# Designing a minibinder for ribonuclease VapC

The target is ribonuclease VapC from Devosia sp.

Target sequence: MRHRFLLDTSVVSIFGPGRREASDALVAWARQQNERLYVSSITMFEITQGIAKLSRAEQHQRADRFTRWRDDLAAQFGERQLPVDEAVAKVGGKMSDEAFGSGTHPGFLDVLIAATARVHDLVVLTRNVRHFGPLGVAVVDPLERLPG

Starting binder: EEKSEYDEIIEELKKSEDLDEDFLELLKAFKKIVENRGFKSKEEAEEILDELDELFDLAAQITNSDDIIIRIILMAFLMDMMDQIEEFLKE

The two are predicted to dock like this:
């Protein structure tokens, strides 16, 4: 069984600027996945929020470098950067209501990530496993264990 | 001393037709200087910053994207070094 993975922003950040150590095992594993790795446009949203914050803090050179890194990231994933389209929105609305009915309040961005994973049959890679538990999708923290 | 994970990234990039092997070896030397804060002057730090920015642009032009993780890590590594040099220059 060969899984495909949706990296949320927390996992993309492991490989991104400011990281101290992604383990050799994690890097080797991720490289072996190759075309099985996907990101969401929500990750571009979150990276852009960070860039805007840097600009407001007058860290313009750093904001410029993050912008170039974000744009390269988007280009490299290409079609494996998945949009929040109508299908994702419909699934997300249903997921959000079901979680609310069970007494949980997942964040809107997490709902959209989970919906993307559901629509495309992906396993979510995240540092925030507890955020996705109520949403009924497969989820793994790759710093705790590597999927088979 | 011993190979770091980034030494493997540099070796993979040497297979690219777009990057000069001598420039990649200079990147390894820059990493060592930056990590140890071994700049001889602010002028030297500014020169290294300029060369890293040039390498960042060259790396972004590589069309070989078979290993997206290596590329993400390389670009992030270059940014981290430039950030560290800029912190030094503020002192």
């Amino acid at each position: 069984m060969r899984h495909r993975f949706l990296l949320d922003t927390s996992v993309v950040s492991i490989f991104g600027p400011g990281r101290r150590e992604a383990s050799d095992a994690l890097v080797a594993w991720a490289r072996q996945q190759n075309e099985r790795l996907y990101v969401s446009s929500i990750t571009m949203f979150e990276i852009t929020q960070g860039i805007a914050k840097l600009s407001r803090a007058e860290q313009h050179q750093r904001a410029d470098r993050f912008t170039r890194w974000r744009d390269d990231l988007a280009a490299q994933f290409g079609e494996r950067q998945l949009p929040v389209d109508e299908a994702v929105a419909k699934v997300g609305g249903k997921m959000s209501d079901e979680a609310f009915g069970s007494g949980t309040h997942p964040g809107f961005l997490d709902v959209l990530i989970a919906a993307t994973a559901r629509v495309h049959d992906l396993v979510v890679l995240t540092r925030n496993v507890r955020h996705f538990g109520p949403l009924g999708v497969a989820v793994v923290d790759p710093l705790e264990r590597l999927p088979g | 001393e011993e190979k770091s994970e980034y030494d493997e990234i540099i070796e993979e990039l040497k297979k690219s037709e777009d990057l000069d092997e001598d420039f990649l070896e200079l990147l390894k030397a820059f990493k060592k200087i930056v990590e140890n804060r071994g700049f001889k002057s602010k002028e030297e730090a500014e020169e290294i910053l300029d060369e890293l920015d040039e390498l960042f642009d060259l790396a972004a032009q590589i069309t070989n994207s078979d290993d997206i993780i290596i590329r993400i890590i390389l670009m992030a590594f270059l940014m981290d070094m430039m950030d560290q040099i800029e912190e030094f220059l503020k002192e």

Nothing here has been assayed, and every structure and effect on binding is a model's prediction.

## Helix 4 and its surroundings

The combination S65G, D66G and D80N is expected to leave binding about as it is. The binder's loop residues 65 and 66 only graze the target to begin with. On helix 4, N80 does what aspartate did, resting on the target's P17 and hydrogen bonding to the G18 backbone, which needs no charge. The starting sequence remains the working design.

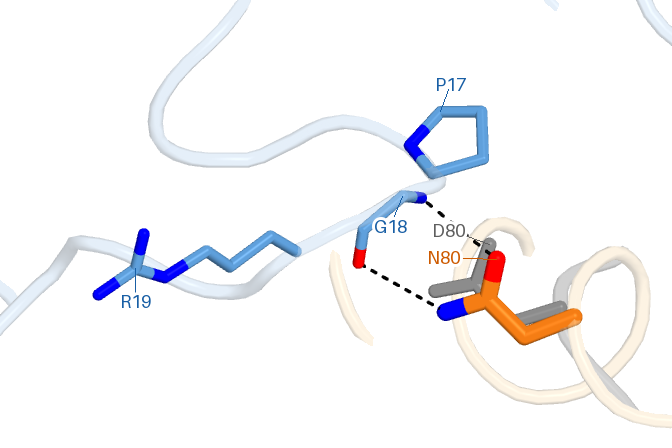
D80N beside the target's P17, G18 and R19, with the old side chain gray, the new one orange and target residues blue. Only one of the repeated predictions is pictured each time, with dashes for its possible hydrogen bonds; the description keeps to bonds found in a majority of the models.

The sequence containing F56L, M75Q and D80N is predicted to bind more tightly, and becomes the working design. M75 only brushed the target's W69 and D72, whereas glutamine lies against the ring and hydrogen bonds to the carboxylate. On helix 3, L56 trades the target's R68 for R65, while N80 keeps its bond to G18. Q75 suits its partly aromatic, partly polar site, but the gain belongs to the set.

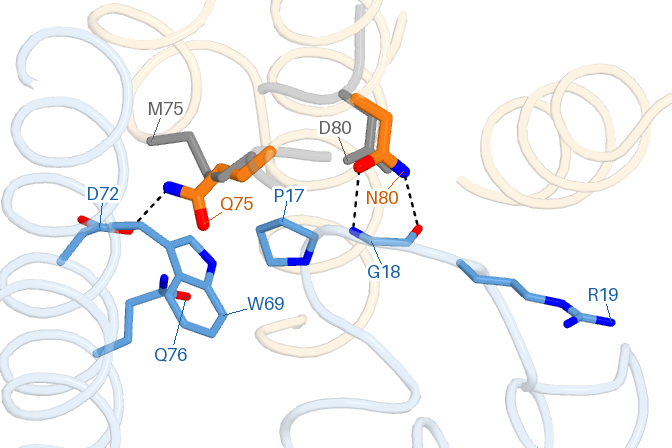
D80N and M75Q with the target's P17, G18, W69 and D72.

As far as predicted binding goes, I68M with I73L and M82Q is detrimental, and is dropped. All three helix 4 positions keep their target partners: Q76 and F77 for M68, which also reaches L37, V27 for L73, and R65 for Q82. The losses lie elsewhere, as helix 1 leaves the target's R20 and L56 leaves R65. The new shapes may seat the binder differently.

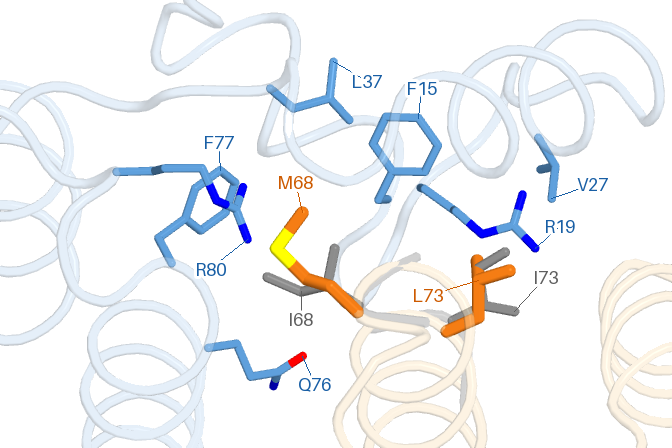
I68M and I73L with the target's F15, V27, L37, Q76 and F77.

Our model suggests that I70L hardly affects recognition of the target. Leucine lies against the target's R31 as isoleucine did, so either branching pattern seems to serve. I70 stays.

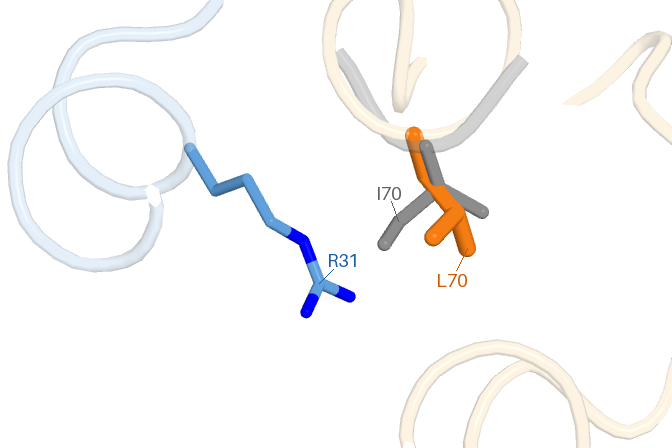
I70L beside the target's R31.

## Helix 3 and the target's R68

What is modeled next is D57N, and it appears to leave binding essentially unaffected. A salt bridge to the target's R68 becomes a hydrogen bond, perhaps at little cost because the binder's D53 also pairs with that arginine. D57 is retained.

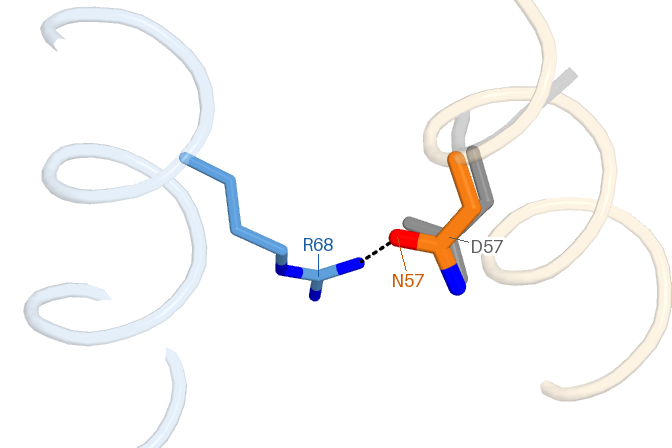
D57N beside the target's R68.

A60I is expected to improve binding, and joins the working design. Alanine scarcely reached the target's D72, while isoleucine packs against both D72 and R68. Even charged residues have methylene groups to bury, and the larger side chain probably fills a gap beside them. The binder's I72 also regains a contact with the target's W69.

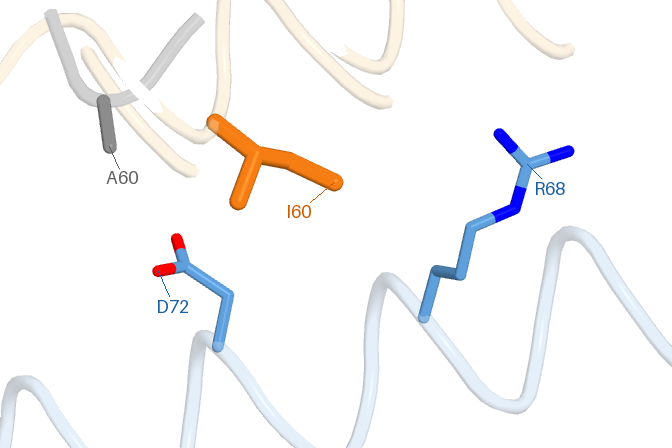
A60I with the target's R68 and D72.

The mutant carrying I60L, S65D and E86V is predicted to bind more loosely and is set aside. L60 keeps the target's D72 but loses R68, V86 cannot form the glutamate's salt bridge to the target's R65, and D65 stays marginal, like the serine. Both losses are plausible causes, and this mutant cannot separate them.

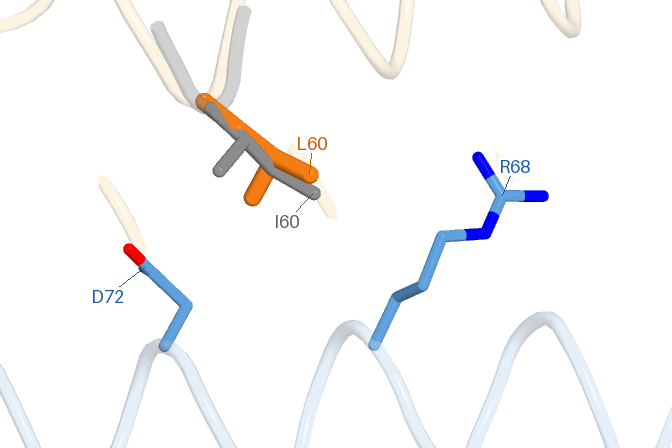
I60L with the target's R68 and D72.

## The loops and the target's D72

For predicted binding, E2S is neutral. Neither side chain at this N-terminal position makes lasting contact with the target, and the working design keeps E2.

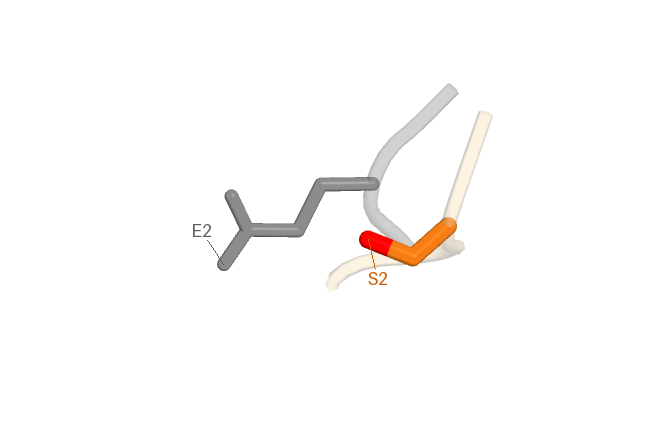
E2S, with no target residue near enough to be drawn.

Our model suggests that S65P hinders recognition of the target, so it is discarded. Serine only skims the target's Q76, and proline has no stable partner. Further along, the binder's R71 loses its salt bridge to the target's D72, and I72 loses W69. Since glycine was tolerated here in an earlier combination, I suspect proline's rigid backbone, just ahead of helix 4, more than the loss of the serine.

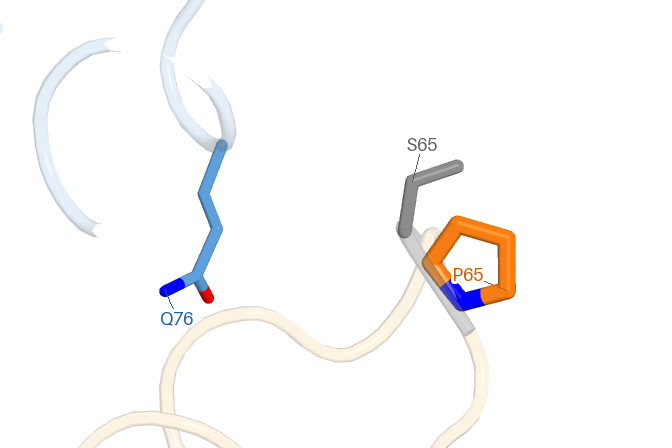
S65P near the target's Q76.

Modeled together, R71D, Q75M and M82W appear to impair binding severely, and none is kept. D71 still touches the target's Q76, but puts an acid where arginine paired with D72. M75 keeps the target's W69 and gives up the hydrogen bond to D72, while W82 lies on R65 as methionine did. Stripping D72 of its polar partners is the likeliest cause, though the bulky tryptophan may contribute.

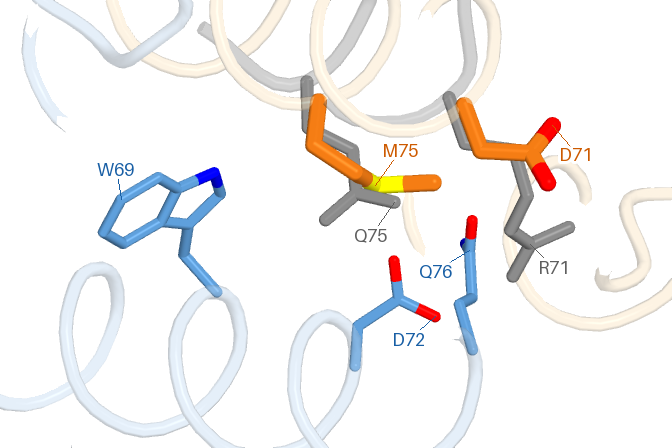
Q75M and R71D with the target's W69, D72 and Q76.

## Helix 1 and the arginine-rich flank

The combination E8M, I60Y and S65Q is expected to leave binding much the same, and is not adopted. On helix 1, E8 hardly met the target's R20, whereas M8 packs against D24 and V27, and the binder's E12 loses V27. Y60 keeps the target's R68 and D72 and adds W69, including a hydrogen bond to its backbone. Q65 makes no lasting contact. Position 60 seems to have room for a ring, but the added contacts bring no net gain.

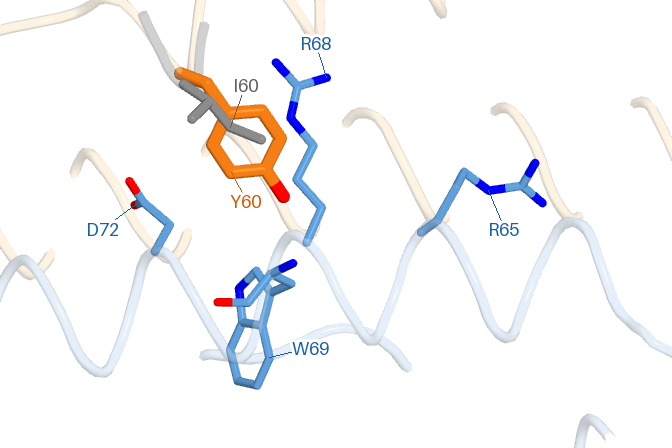
I60Y with the target's R65, R68, W69 and D72.

The sequence containing S16A, L56N and E86H is predicted to bind far more loosely and is dropped. Position 16 stays at the fringe of the target's R31. N56 gives up leucine's packing on the target's R65, and H86 replaces the salt bridge to that arginine with hydrogen bonds to it and Q61. The binder's R71 also loses its pairing with D72, and Q75 slips off W69. A poorer hold on R65 may have unsettled this whole face.

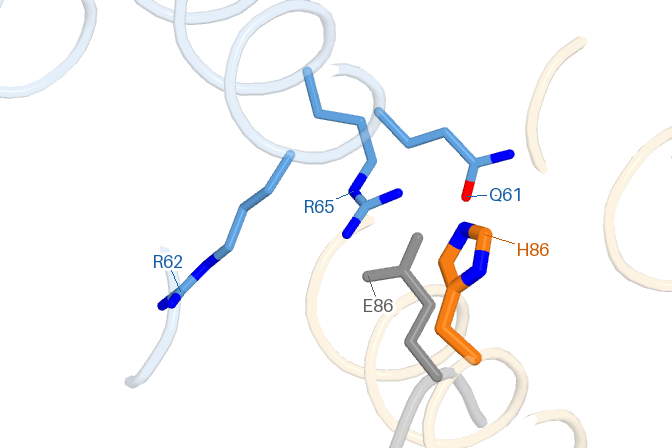
E86H with the target's Q61, R62 and R65.

As far as modeled binding goes, E8R is neutral. Arginine forms a salt bridge to the target's D24 that glutamate could not, while the binder's E12 loses both its unfavorable approach to D24 and its packing on V27. These changes may cancel, or a bridge at the edge may be worth little. E8 stays.

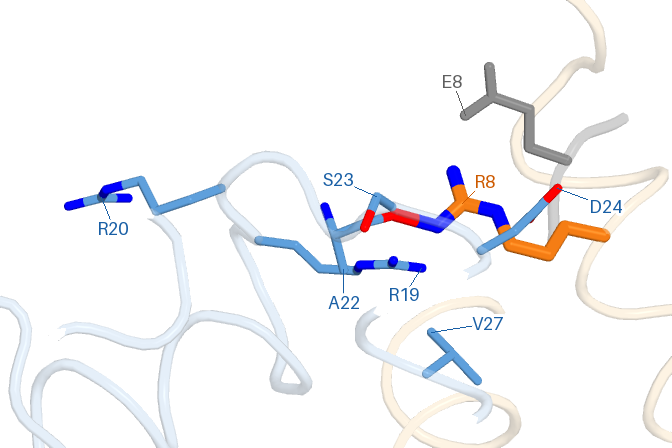
E8R with the target's R20, D24 and V27.

Our model suggests that E12D, D53Y and D57N together hinder recognition, so the working design stands. D12 gains a salt bridge to the target's R20 but remains close to D24. Y53 leaves the target's R68 for R65, which L56 no longer touches, and N57 offers R68 only a hydrogen bond. D57N alone was tolerated, so the trouble may be that R68 now has no acidic partner.

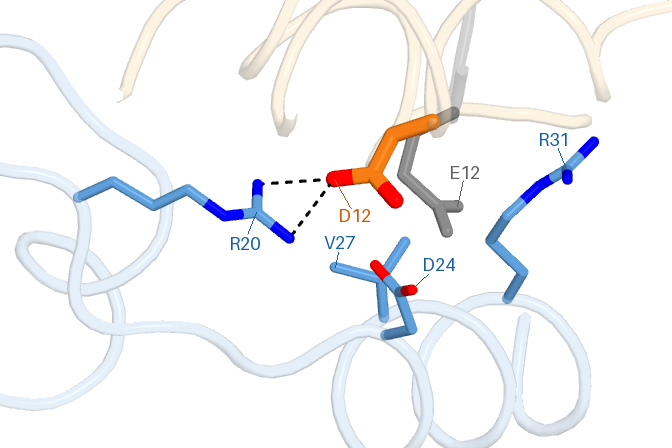
E12D with the target's R20, D24, V27 and R31.

Here the model is given D53F, D57N and A76Q, and the set appears to impair binding greatly. It is not carried forward. F53 packs on the target's R68 and N57 hydrogen bonds to it, again leaving its charge unpaired. The binder's A76 sat against the target's G16 and P17; glutamine bonds to the G16 backbone but loses P17. Nearby, the binder's I72, I73 and M79 lose W69, V27 and P17 respectively. The longer side chain may be wedging helix 4 away, although it is never tested alone.

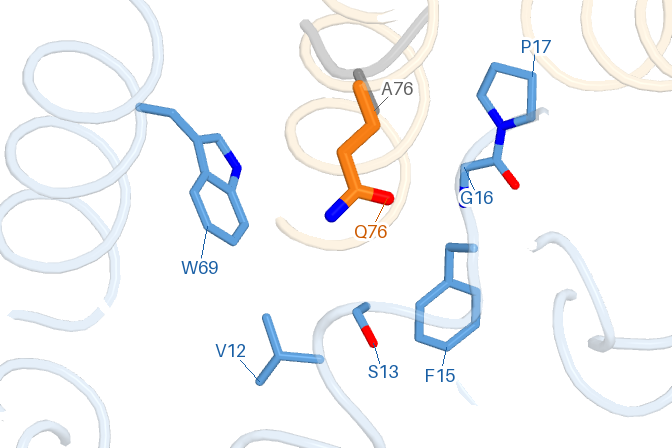
A76Q with the target's F15, G16, P17 and W69.

M82Q is expected to leave binding about as it is, and M82 stays. Glutamine lies along the target's R65 much as methionine does. In hindsight, this points to I68M or I73L as the problem in the earlier mutant that included it, though that one lacked I60.

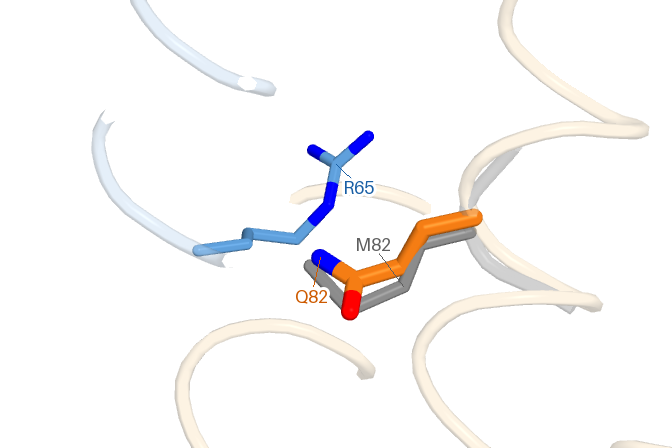
M82Q beside the target's R65.

## What the target wants from a binder

The best design carries F56L, A60I, M75Q and D80N. It is predicted to bind far better than the starting sequence, with a confidently modeled interface.

Final binder: EEKSEYDEIIEELKKSEDLDEDFLELLKAFKKIVENRGFKSKEEAEEILDELDELLDLAIQITNSDDIIIRIILQAFLMNMMDQIEEFLKE

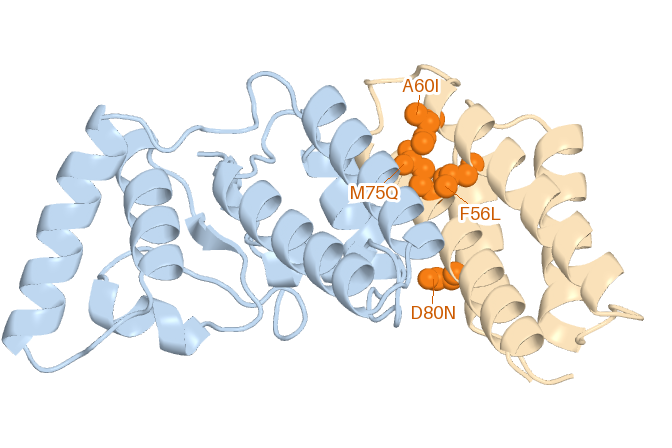
The whole final complex, with the target pale blue, the binder pale orange and side chains that differ from the start as orange spheres.

The predictions favor a hydrophobic stripe on helix 4, where the binder's I68, I69, I72, I73 and M79 cover the target's F15, V27, L37, F66, W69, L73 and F77. Binder position 76 probably needs to stay small against G16 and P17, and position 80 takes asparagine or aspartate to meet the G18 backbone. On helix 3, the predictions favor leucine at 56 and isoleucine over alanine at 60, the only improvement traced to a single mutation.

Around that core, they favor complementary polar groups: the binder's R71 and Q75 for the target's D72, D83 and E86 for the patch at R62 and R65, D67 for R31, and at least one acid at 53 or 57 for R68. Much of this is inferred from combined mutations or from contacts never tested directly.

The changes to avoid are proline at binder position 65 and, less certainly, an acid at 71, a long side chain at 76, and loss of the partners of the target's R65 or R68. The single substitutions tried at binder positions 2, 8, 70 and 82 make little predicted difference, so these look like the places with most freedom.